Side-chain variants of a minibinder against the CBM-cenC domain of Arabidopsis xylanase 3

The target is the CBM-cenC domain of endo-1,4-beta-xylanase 3 from Arabidopsis thaliana. The binding site spans several strands and their neighbouring loops, where small hydrophobic side chains lie among lysines and arginines.

Target sequence: KIILNPNFEDGLNNWTGRACKIVLHESMDSGKIVPLSGKVFAAATQRKDTWNGIQQEISGRFRRKRVYEVTAVVRIFGNNVTSATVQATLWVLNANKREQYIVIANVQATDKNWVELKGKFVIHGSPSRVILYLEGPP

Starting binder, 83 residues: SPQVEKDARAKAKLDAILELVQSGEMSNSDGMDAIAEVLDDFEILSEMDDEELDKINFNKITAEELLEYVIGWLRRSMARHGQ

A model of the two together, with the target as the first chain:
């Protein structure tokens, strides 16, 4: 497993916001929003752009040319947004300082229920940094 | 040769998965998972060059398409190493 603290059992250790704030909740919306599994879920708040979301640096924890899978359950919330695309993306900084963005998966998420996002990726080269992050609605 | 034998064992596993996917006994998602396991167990992607790897877009390819591609690749690899 290359994702650390995947269920937030250690609070927000290993997770940060990509230009946004990440808050853990046991429930939201007067108890109507609860985790699909476990005790808590993470919410990305104060988002100003689609690429703002929760992220984790995974640099050095994967092998080249191996198939990895990302699985997440996602839900959106907010005024007047009932459905939107949520995407898992890798930001890759190559050894020559060039940036690359790799789309892992996307799914149409709703404000009514949790939806599974699942995708696979392979990294060919030997990048200096790799960050996994989620993208959401505008 | 050891390489041909390895490629043949990998191909046999992928052929079996192809039959299950084509019959509907295995879903596309389960097929993709099974293929990934074979690719990793036999380190098949490590033997491909970047052009060959660029033809695999896991976000868009189906299990059947991926099976056909990798099985074809293995067949060609066995032909090269069987010389």
């Amino acid at each position: 497993k290359i994702i650390l603290n995947p269920n937030f059992e250690d609070g927000l250790n290993n997770w940060t916001g990509r230009a946004c704030k990440i808050v853990l909740h046991e429930s939201m919306d007067s108890g109507k929003i609860v985790p699909l599994s476990g005790k808590v879920f993470a919410a990305a708040t104060q988002r100003k752009d689609t690429w703002n979301g929760i992220q984790q640096e995974i640099s050095g924890r994967f092998r080249r040319k191996r198939v990895y899978e990302v699985t997440a359950v996602v839900r959106i919330f907010g005024n007047n947004v009932t459905s939107a695309t949520v995407q898992a993306t890798l930001w890759v900084l190559n050894a020559n300082k060039r940036e690359q963005y790799i789309v892992i998966a996307n799914v149409q998420a709703t404000d009514k229920n949790w939806v599974e996002l699942k995708g696979k990726f392979v990294i060919h080269g030997s990048p200096s940094r790799v960050i996994l992050y989620l993208e959401g609605p505008p | 040769s050891p390489q041909v034998e390895k490629d043949a064992r990998a191909k046999a596993k992928l052929d079996a998965i192809l039959e299950l996917v084509q019959s509907g006994e295995m879903s596309n998602s389960d097929g993709m998972d099974a293929i990934a396991e074979v690719l990793d167990d036999f380190e098949i992607l490590s033997e491909m060059d970047d052009e060959e790897l660029d033809k695999i877009n896991f976000n868009k390819i189906t299990a059947e398409e991926l099976l056909e591609y990798v099985i074809g690749w293995l067949r060609r690899s066995m032909a090269r190493h069987g010389q």

In the starting complex, helix 2 of the binder supplies Asp33, Ala36 and Asp40. Asp33 forms salt bridges with target Lys118 and Lys120, close to the like-charged Glu69, while Ala36 rests against target Val67 and Lys120. Asp40 pairs with target Arg66 and hydrogen-bonds to the backbone of Val67. In the following binder loop, Leu45 lies against target Lys65 and Val122, and the backbone of Met48 hydrogen-bonds to that same lysine. Further along, binder Leu53 in helix 3 meets target Lys65 and His124, and binder Phe58, in a loop, covers target Lys120 and Val122.

All structures and effects on binding are computed, not measured, and reflect how a structure prediction model rates the interface. Each round applies one or more swaps to the parent sequence, meaning the best binder so far.

1. L53T scores about level with the parent sequence. In helix 3, threonine keeps leucine's contacts with target Lys65 and His124 and adds side-chain and backbone hydrogen bonding to the histidine. Elsewhere, binder Asp50 gains salt bridges with target Arg64 and Lys65, and the backbone of binder Ile56 bonds to target His124. Polar groups must shed water to pair up, which may explain why these additions bring no net benefit. The swap is not kept.

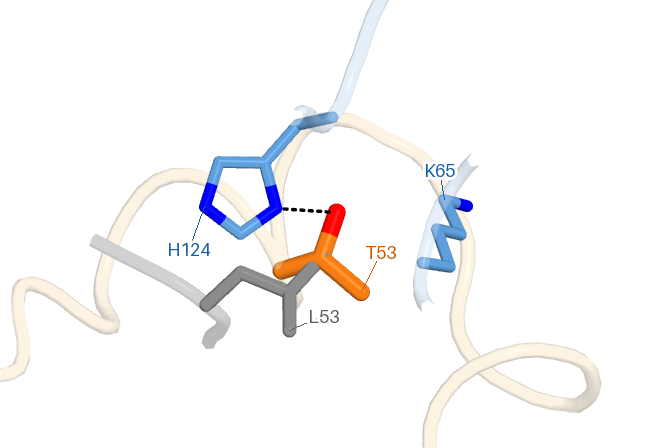
L53T beside target Lys65 and His124, with the old side chain in gray, the new one in orange and target residues in blue. Dashes in these pictures mark polar contacts in a single prediction; only those that persist from model to model count as bonds in the text.

2. M32D/S46Q gives a predicted loss. In the parent sequence, Met32 of helix 2 only grazes target Lys120, and loop residue Ser46 is similarly marginal at target Lys65. The variant cannot be placed reliably on the target, so its contacts are unknown. An extra carboxylate beside binder Asp33 might unsettle the helix, but the effects of the two swaps cannot be separated. Both are dropped.

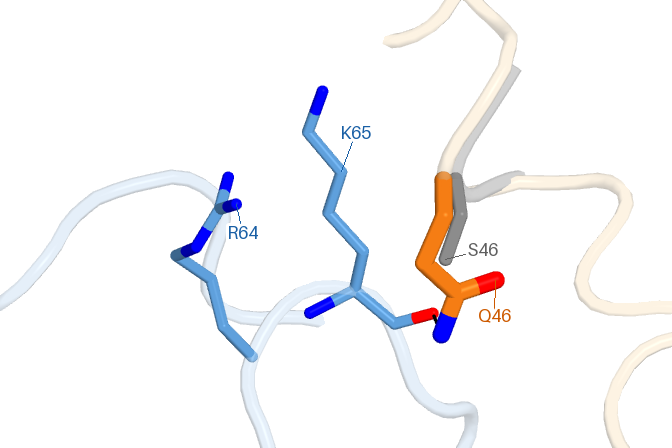
S46Q shown with target Arg64 and Lys65.

3. With D40E/L53T, the modelled interaction is essentially unchanged. Thr53 and the nearby binder residues make the same polar contacts as in round 1. The longer Glu40 keeps the salt bridge with target Arg66, but gives up aspartate's close fit against it and the hydrogen bond to the Val67 backbone. Binder Ala36 also loses target Val67, and binder Leu45 loses target Val122. These changes either offset one another or matter little, and the parent sequence stands.

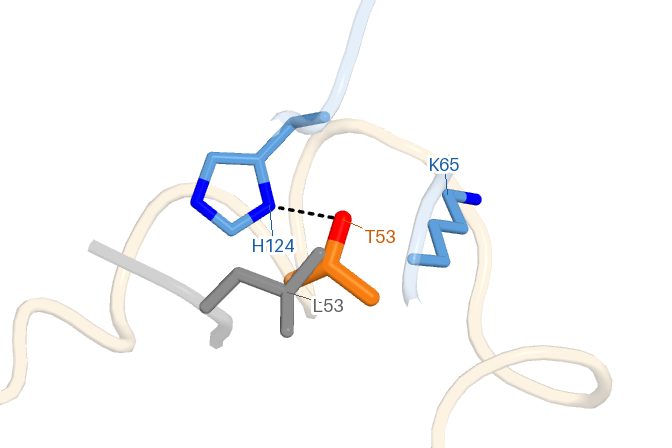
The L53T swap of D40E/L53T, with target Lys65 and His124.

4. E43D/L53Q scores below the parent sequence. Loop residue Glu43 has no persistent partner on the target, whereas Leu53 lies against target Lys65 and His124. Replacing that leucine with a flexible, polar glutamine is a plausible cause, although the variant has no dependable pose and the shorter acid at position 43 may contribute. Neither swap is retained.

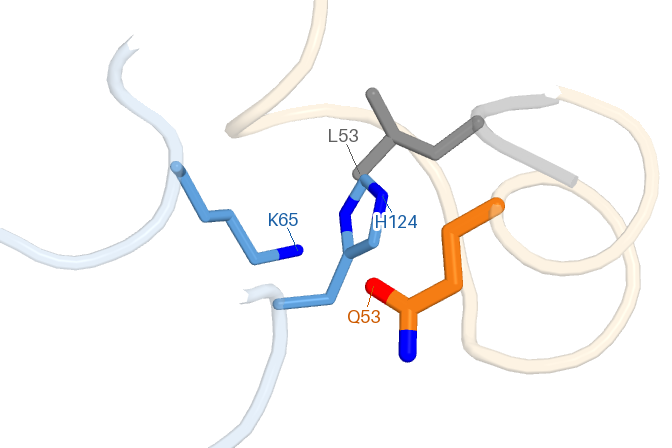
L53Q next to target Lys65 and His124.

5. L45W/D54Y produces a large predicted loss. Before the swaps, binder Leu45 sits against target Lys65 and Val122, while Asp54 in helix 3 just brushes target His124. Afterwards the binder's position is uncertain. Both new side chains are bulky aromatics that may be hard to accommodate beside these target loops, and the pair is discarded.

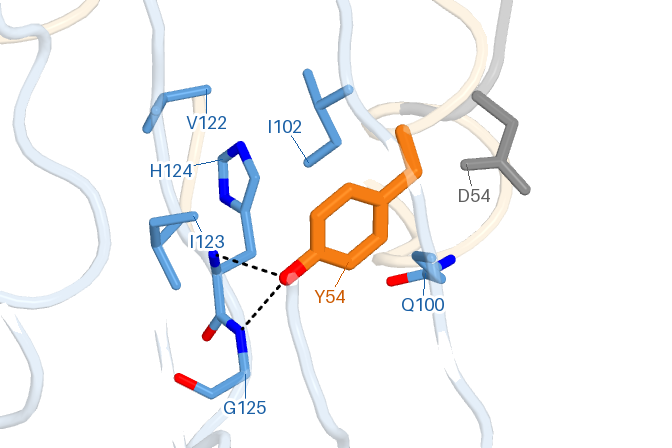
D54Y, with the old binder laid onto the new pose, near target Gln100, Ile102 and Val122 to Gly125.

6. With D50L alone, the modelled interaction gets weaker. Asp50 in helix 3 makes only a glancing contact with target His124 in the parent sequence, and the variant yields no trustworthy pose, so these contacts do not explain the result. However, the aspartate reaches target Arg64 and Lys65 in rounds 1 and 3, suggesting that a negative charge suits this basic loop. Asp50 stays.

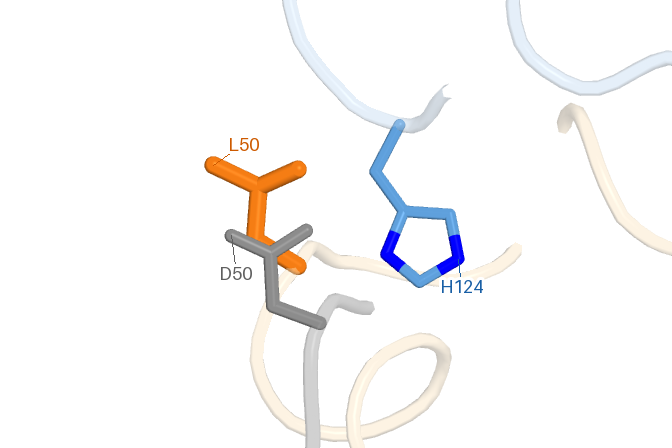
D50L shown with target His124.

7. L45V/S46D scores far below the parent sequence. Valine is shorter than leucine and may fail to span target Lys65 and Val122. Aspartate, replacing a serine at the fringe of that lysine, could alter the shape of the binder loop despite its complementary charge. With no reliable placement of the variant, either explanation remains tentative, and neither swap goes forward.

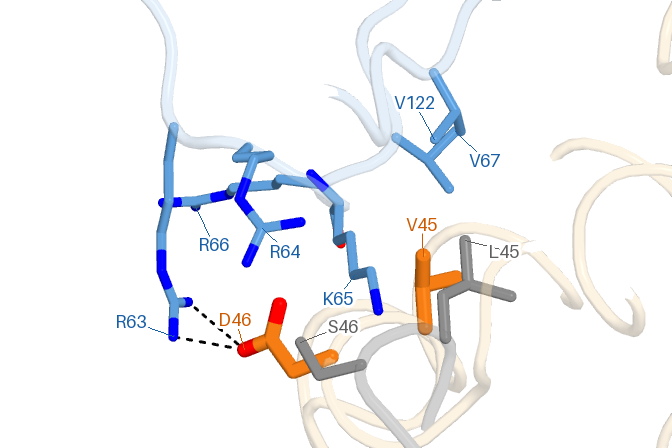
L45V/S46D facing target Arg63 to Val67 and Val122.

8. For M48E/D54M, the result is a large predicted loss. Binder Met48 bonds to target Lys65 through its backbone, and Asp54 has only slight contact with target His124. Glutamate could in principle keep a backbone bond, so the methionine side chain may help hold the loop in shape. Losing an acid at position 54 could also matter. The new pose is too uncertain to decide, and the parent sequence is kept.

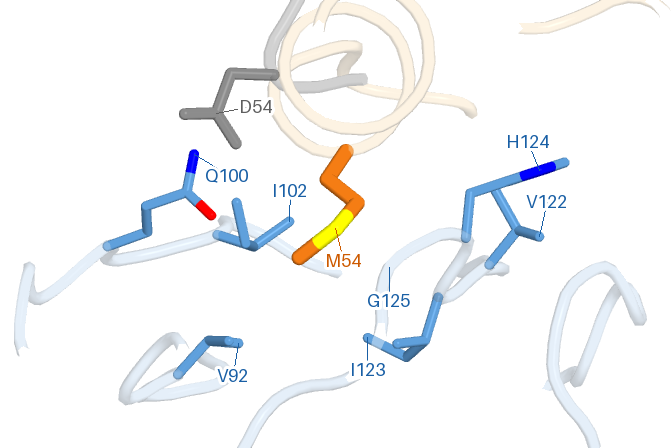
D54M, with the old binder superposed on the new pose, among target Val92, Gln100, Ile102 and Val122 to Gly125.

9. D54G/N59H brings no clear predicted change. Glycine gives up the faint contact of Asp54 with target His124. Loop residue Asn59 only skims the target strand from Val103 to Asn106, whereas histidine settles against Val103, Ile104 and Ala105. Binder Met32 also moves against target Lys120. A better fit on the strand might be offset by glycine's low helix propensity, or both swaps may be neutral. Neither is adopted.

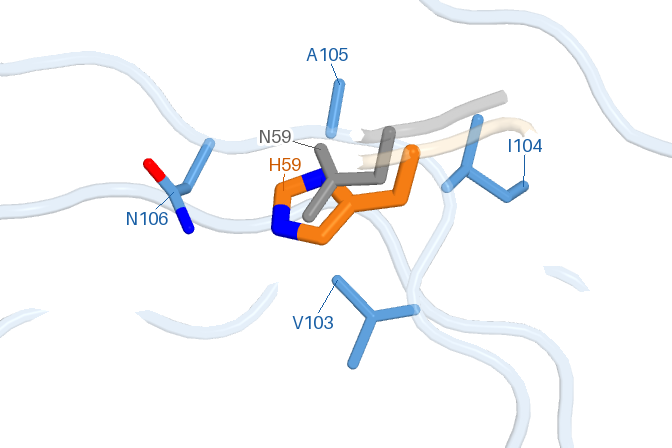
N59H along target Val103, Ile104, Ala105 and Asn106.

10. The modelled interaction gets weaker with S29Y/D54L. Both original residues are peripheral, Ser29 of helix 2 lying near target Lys118 and Asp54 near target His124. Their larger, more hydrophobic replacements leave the binder without a well-defined position, so the contacts offer no explanation. The parent sequence is unchanged.

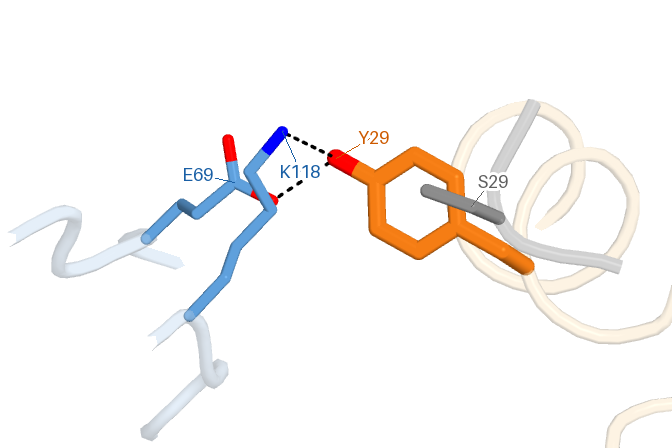
S29Y beside target Glu69 and Lys118.

11. L53V gives a predicted gain. Valine retains leucine's contacts with target Lys65 and His124 and adds Val122. Binder Asp50 forms salt bridges with target Arg64 and Lys65, and binder Asp54 closes against target His124. The similarly shaped threonine produces those salt bridges without a gain, so the advantage may come from valine's wholly nonpolar side chain meeting target Val122. This variant becomes the parent sequence.

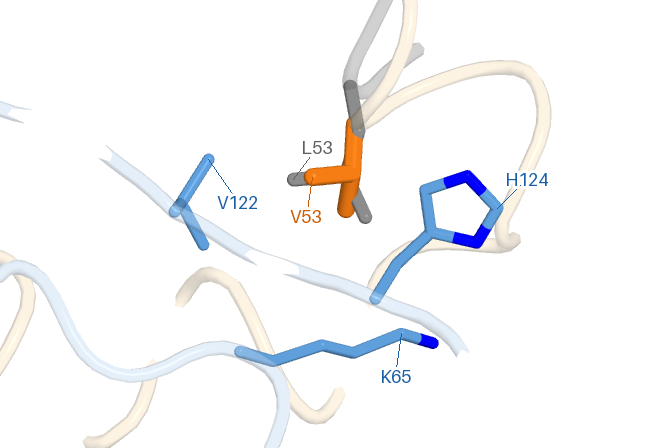
L53V with target Lys65, Val122 and His124.

12. D30A/F58W scores above the parent sequence. Position 30 in helix 2 has no lasting target contact with either side chain. Phe58 by now touches target Val67, Lys120, Phe121 and Val122, and tryptophan meets the same residues. Binder Asp40 draws closer to target Val67, while binder Val53 loses target Val122. The larger ring may cover the patch more fully, or alanine may stabilize the helix, but this round cannot distinguish the two. Both swaps are carried forward.

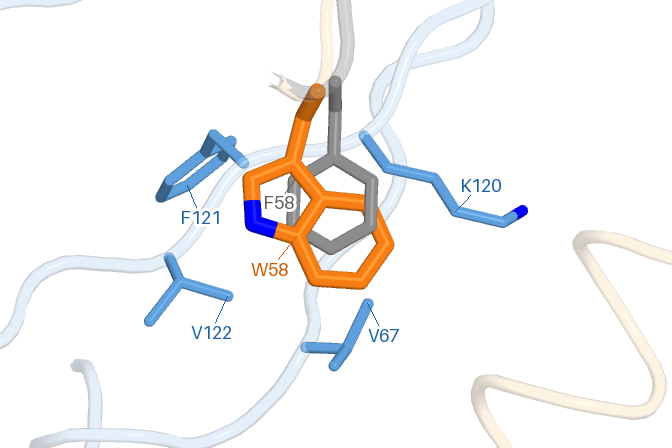
F58W over target Val67, Lys120, Phe121 and Val122.

13. A36L/N59M makes the modelled interaction much weaker. Leu36 touches target Val67 and Lys120 as alanine does, and Met59 extends asparagine's contact with target Val103 to Ile104 and Ala105. Binder Met32 also gains target Lys120. However, binder Asp33 loses its salbridge partner Lys120, and binder Asp40 loses both its fit against target Arg66 and its bond to the Val67 backbone. Because position 36 lies between these aspartates on the helix face, leucine may be wedging helix 2 away from the target. Both swaps are dropped.

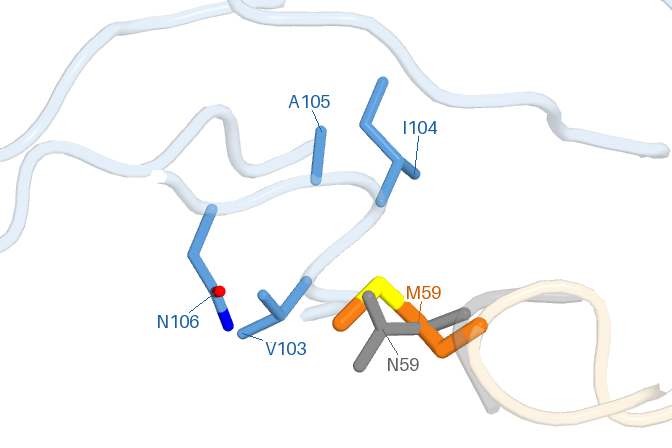
N59M alongside target Val103 to Asn106.

14. D40Y/E43W leads to a large predicted loss. Asp40 fits against target Arg66 and Val67, with a salt bridge to the former and a hydrogen bond to the latter's backbone, while Glu43 lies at the edge of target Arg63. The swaps replace acids with large rings beside a basic loop, so crowding and lost charge attraction are both plausible. The variant has no credible docking position and is set aside.

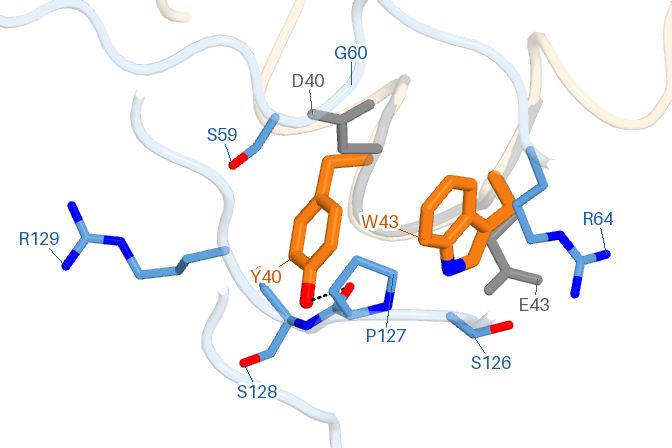
D40Y/E43W, with the old binder laid onto the new pose, near target Ser59, Gly60, Arg64 and Ser126 to Arg129.

15. With D40N/N59F, the modelled interaction gets stronger. Asn40 gives up the salt bridge but preserves aspartate's fit against target Arg66 and Val67 and the backbone hydrogen bond, suggesting that charge is dispensable here. Phe59 reaches beyond asparagine's contact with target Val103 to Ala105 and Asn106, laying a ring over a largely nonpolar stretch of strand. Binder Leu39 also gains target Val67. Neither swap is tested alone, and both enter the parent sequence.

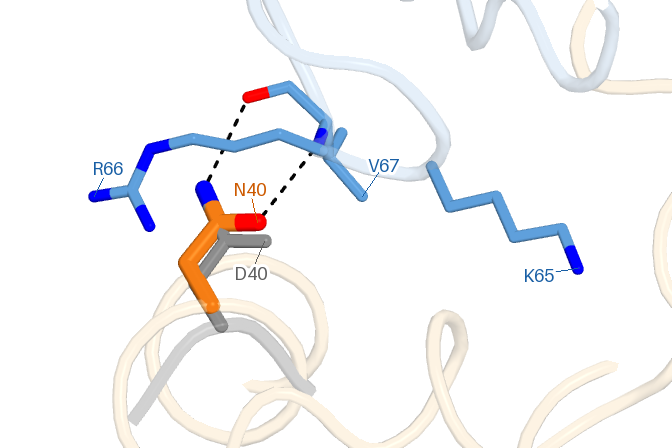
D40N next to target Lys65, Arg66 and Val67.

16. L45W alone scores far below the parent sequence. Tryptophan still meets leucine's partners, target Lys65 and Val122, but nearby contacts suffer: binder Asp50 loses its salbridge with target Arg64, Val53 leaves target Lys65, and Trp58 leaves target Phe121. A new hydrogen bond from binder Ser29 to target Lys118 and contact between binder Phe59 and target Ile104 do not compensate. The bulky ring probably displaces its neighbours, which would also fit round 5. Leu45 is retained.

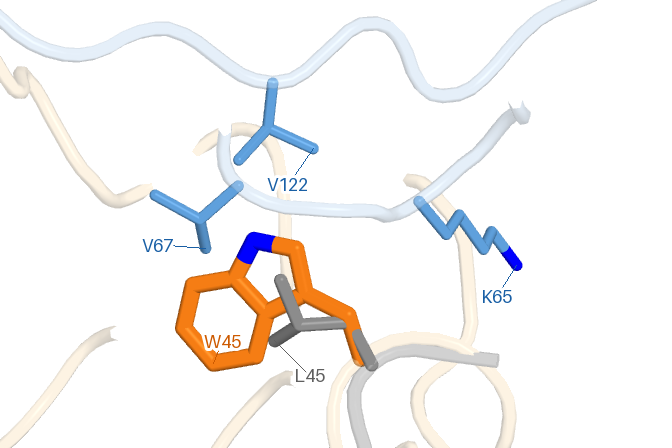
L45W with target Lys65, Val67 and Val122.

17. D54G/W58F scores on a par with the parent sequence. Asp54 now rests against target His124 and hydrogen-bonds to it, whereas glycine hardly reaches it. Phe58 keeps all of tryptophan's partners. Binder Val53 gains target Val122 as Leu45 loses it, and binder Phe59 adds target Ile104. Either aromatic therefore seems acceptable at position 58, which cautions against crediting round 12 to tryptophan alone. The parent sequence stays as it is.

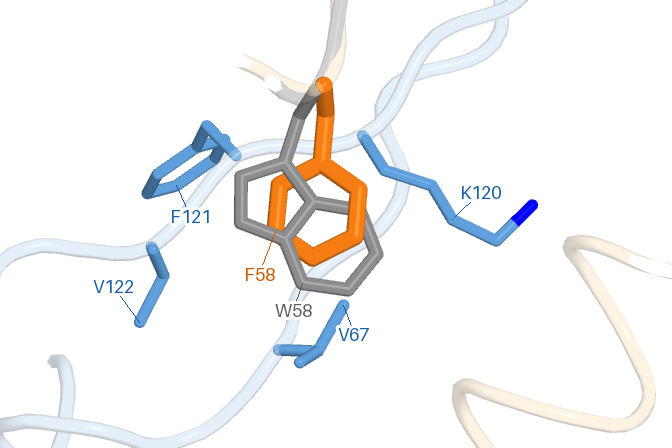
W58F over target Val67, Lys120, Phe121 and Val122.

The best design in the series is the round 15 variant, carrying D30A/D40N/L53V/F58W/N59F. It scores far above the starting binder, and its interface is predicted with moderate confidence.

Final sequence: SPQVEKDARAKAKLDAILELVQSGEMSNSAGMDAIAEVLNDFEILSEMDDEEVDKINWFKITAEELLEYVIGWLRRSMARHGQ

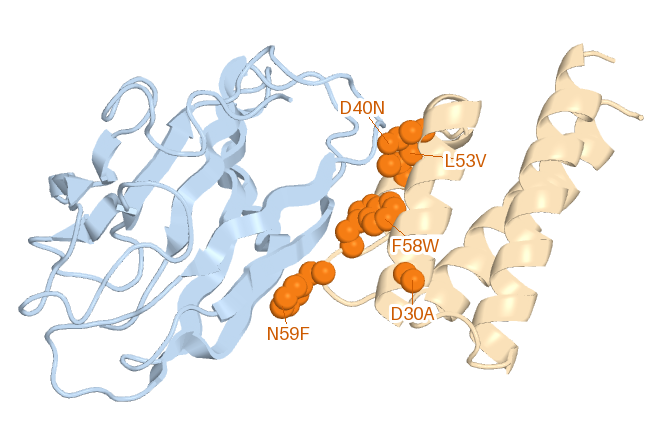
The whole final complex, with the target in pale blue, the binder in pale orange and side chains that differ from the start as orange spheres.

The predictions favor a binder that covers target Val67, Val122 and the neighbouring lysine stems with closely sized nonpolar side chains: alanine at binder position 36, leucine at 45, valine at 53 and an aromatic at 58. The top variant also lays Phe59 along the target strand at Val103 and uses a short polar residue, Asn40, to bond to the target Val67 backbone, although these two are supported only as a pair. Acids complement the basic rim, with binder Asp33 facing target Lys118 and Lys120, Glu43 facing target Arg63, and Asp50 facing target Arg64 and Lys65.

The clearest changes to avoid, judged by single swaps, are tryptophan at binder position 45 and leucine in place of Asp50. Paired swaps also argue, less directly, against extra bulk at 36, large rings at 40 and 43, a shorter side chain at 45, glutamate at 48 and glutamine at 53. Overall, the predictions favor side chains that fit their own patch while leaving helix 2 and the following loop seated on the target.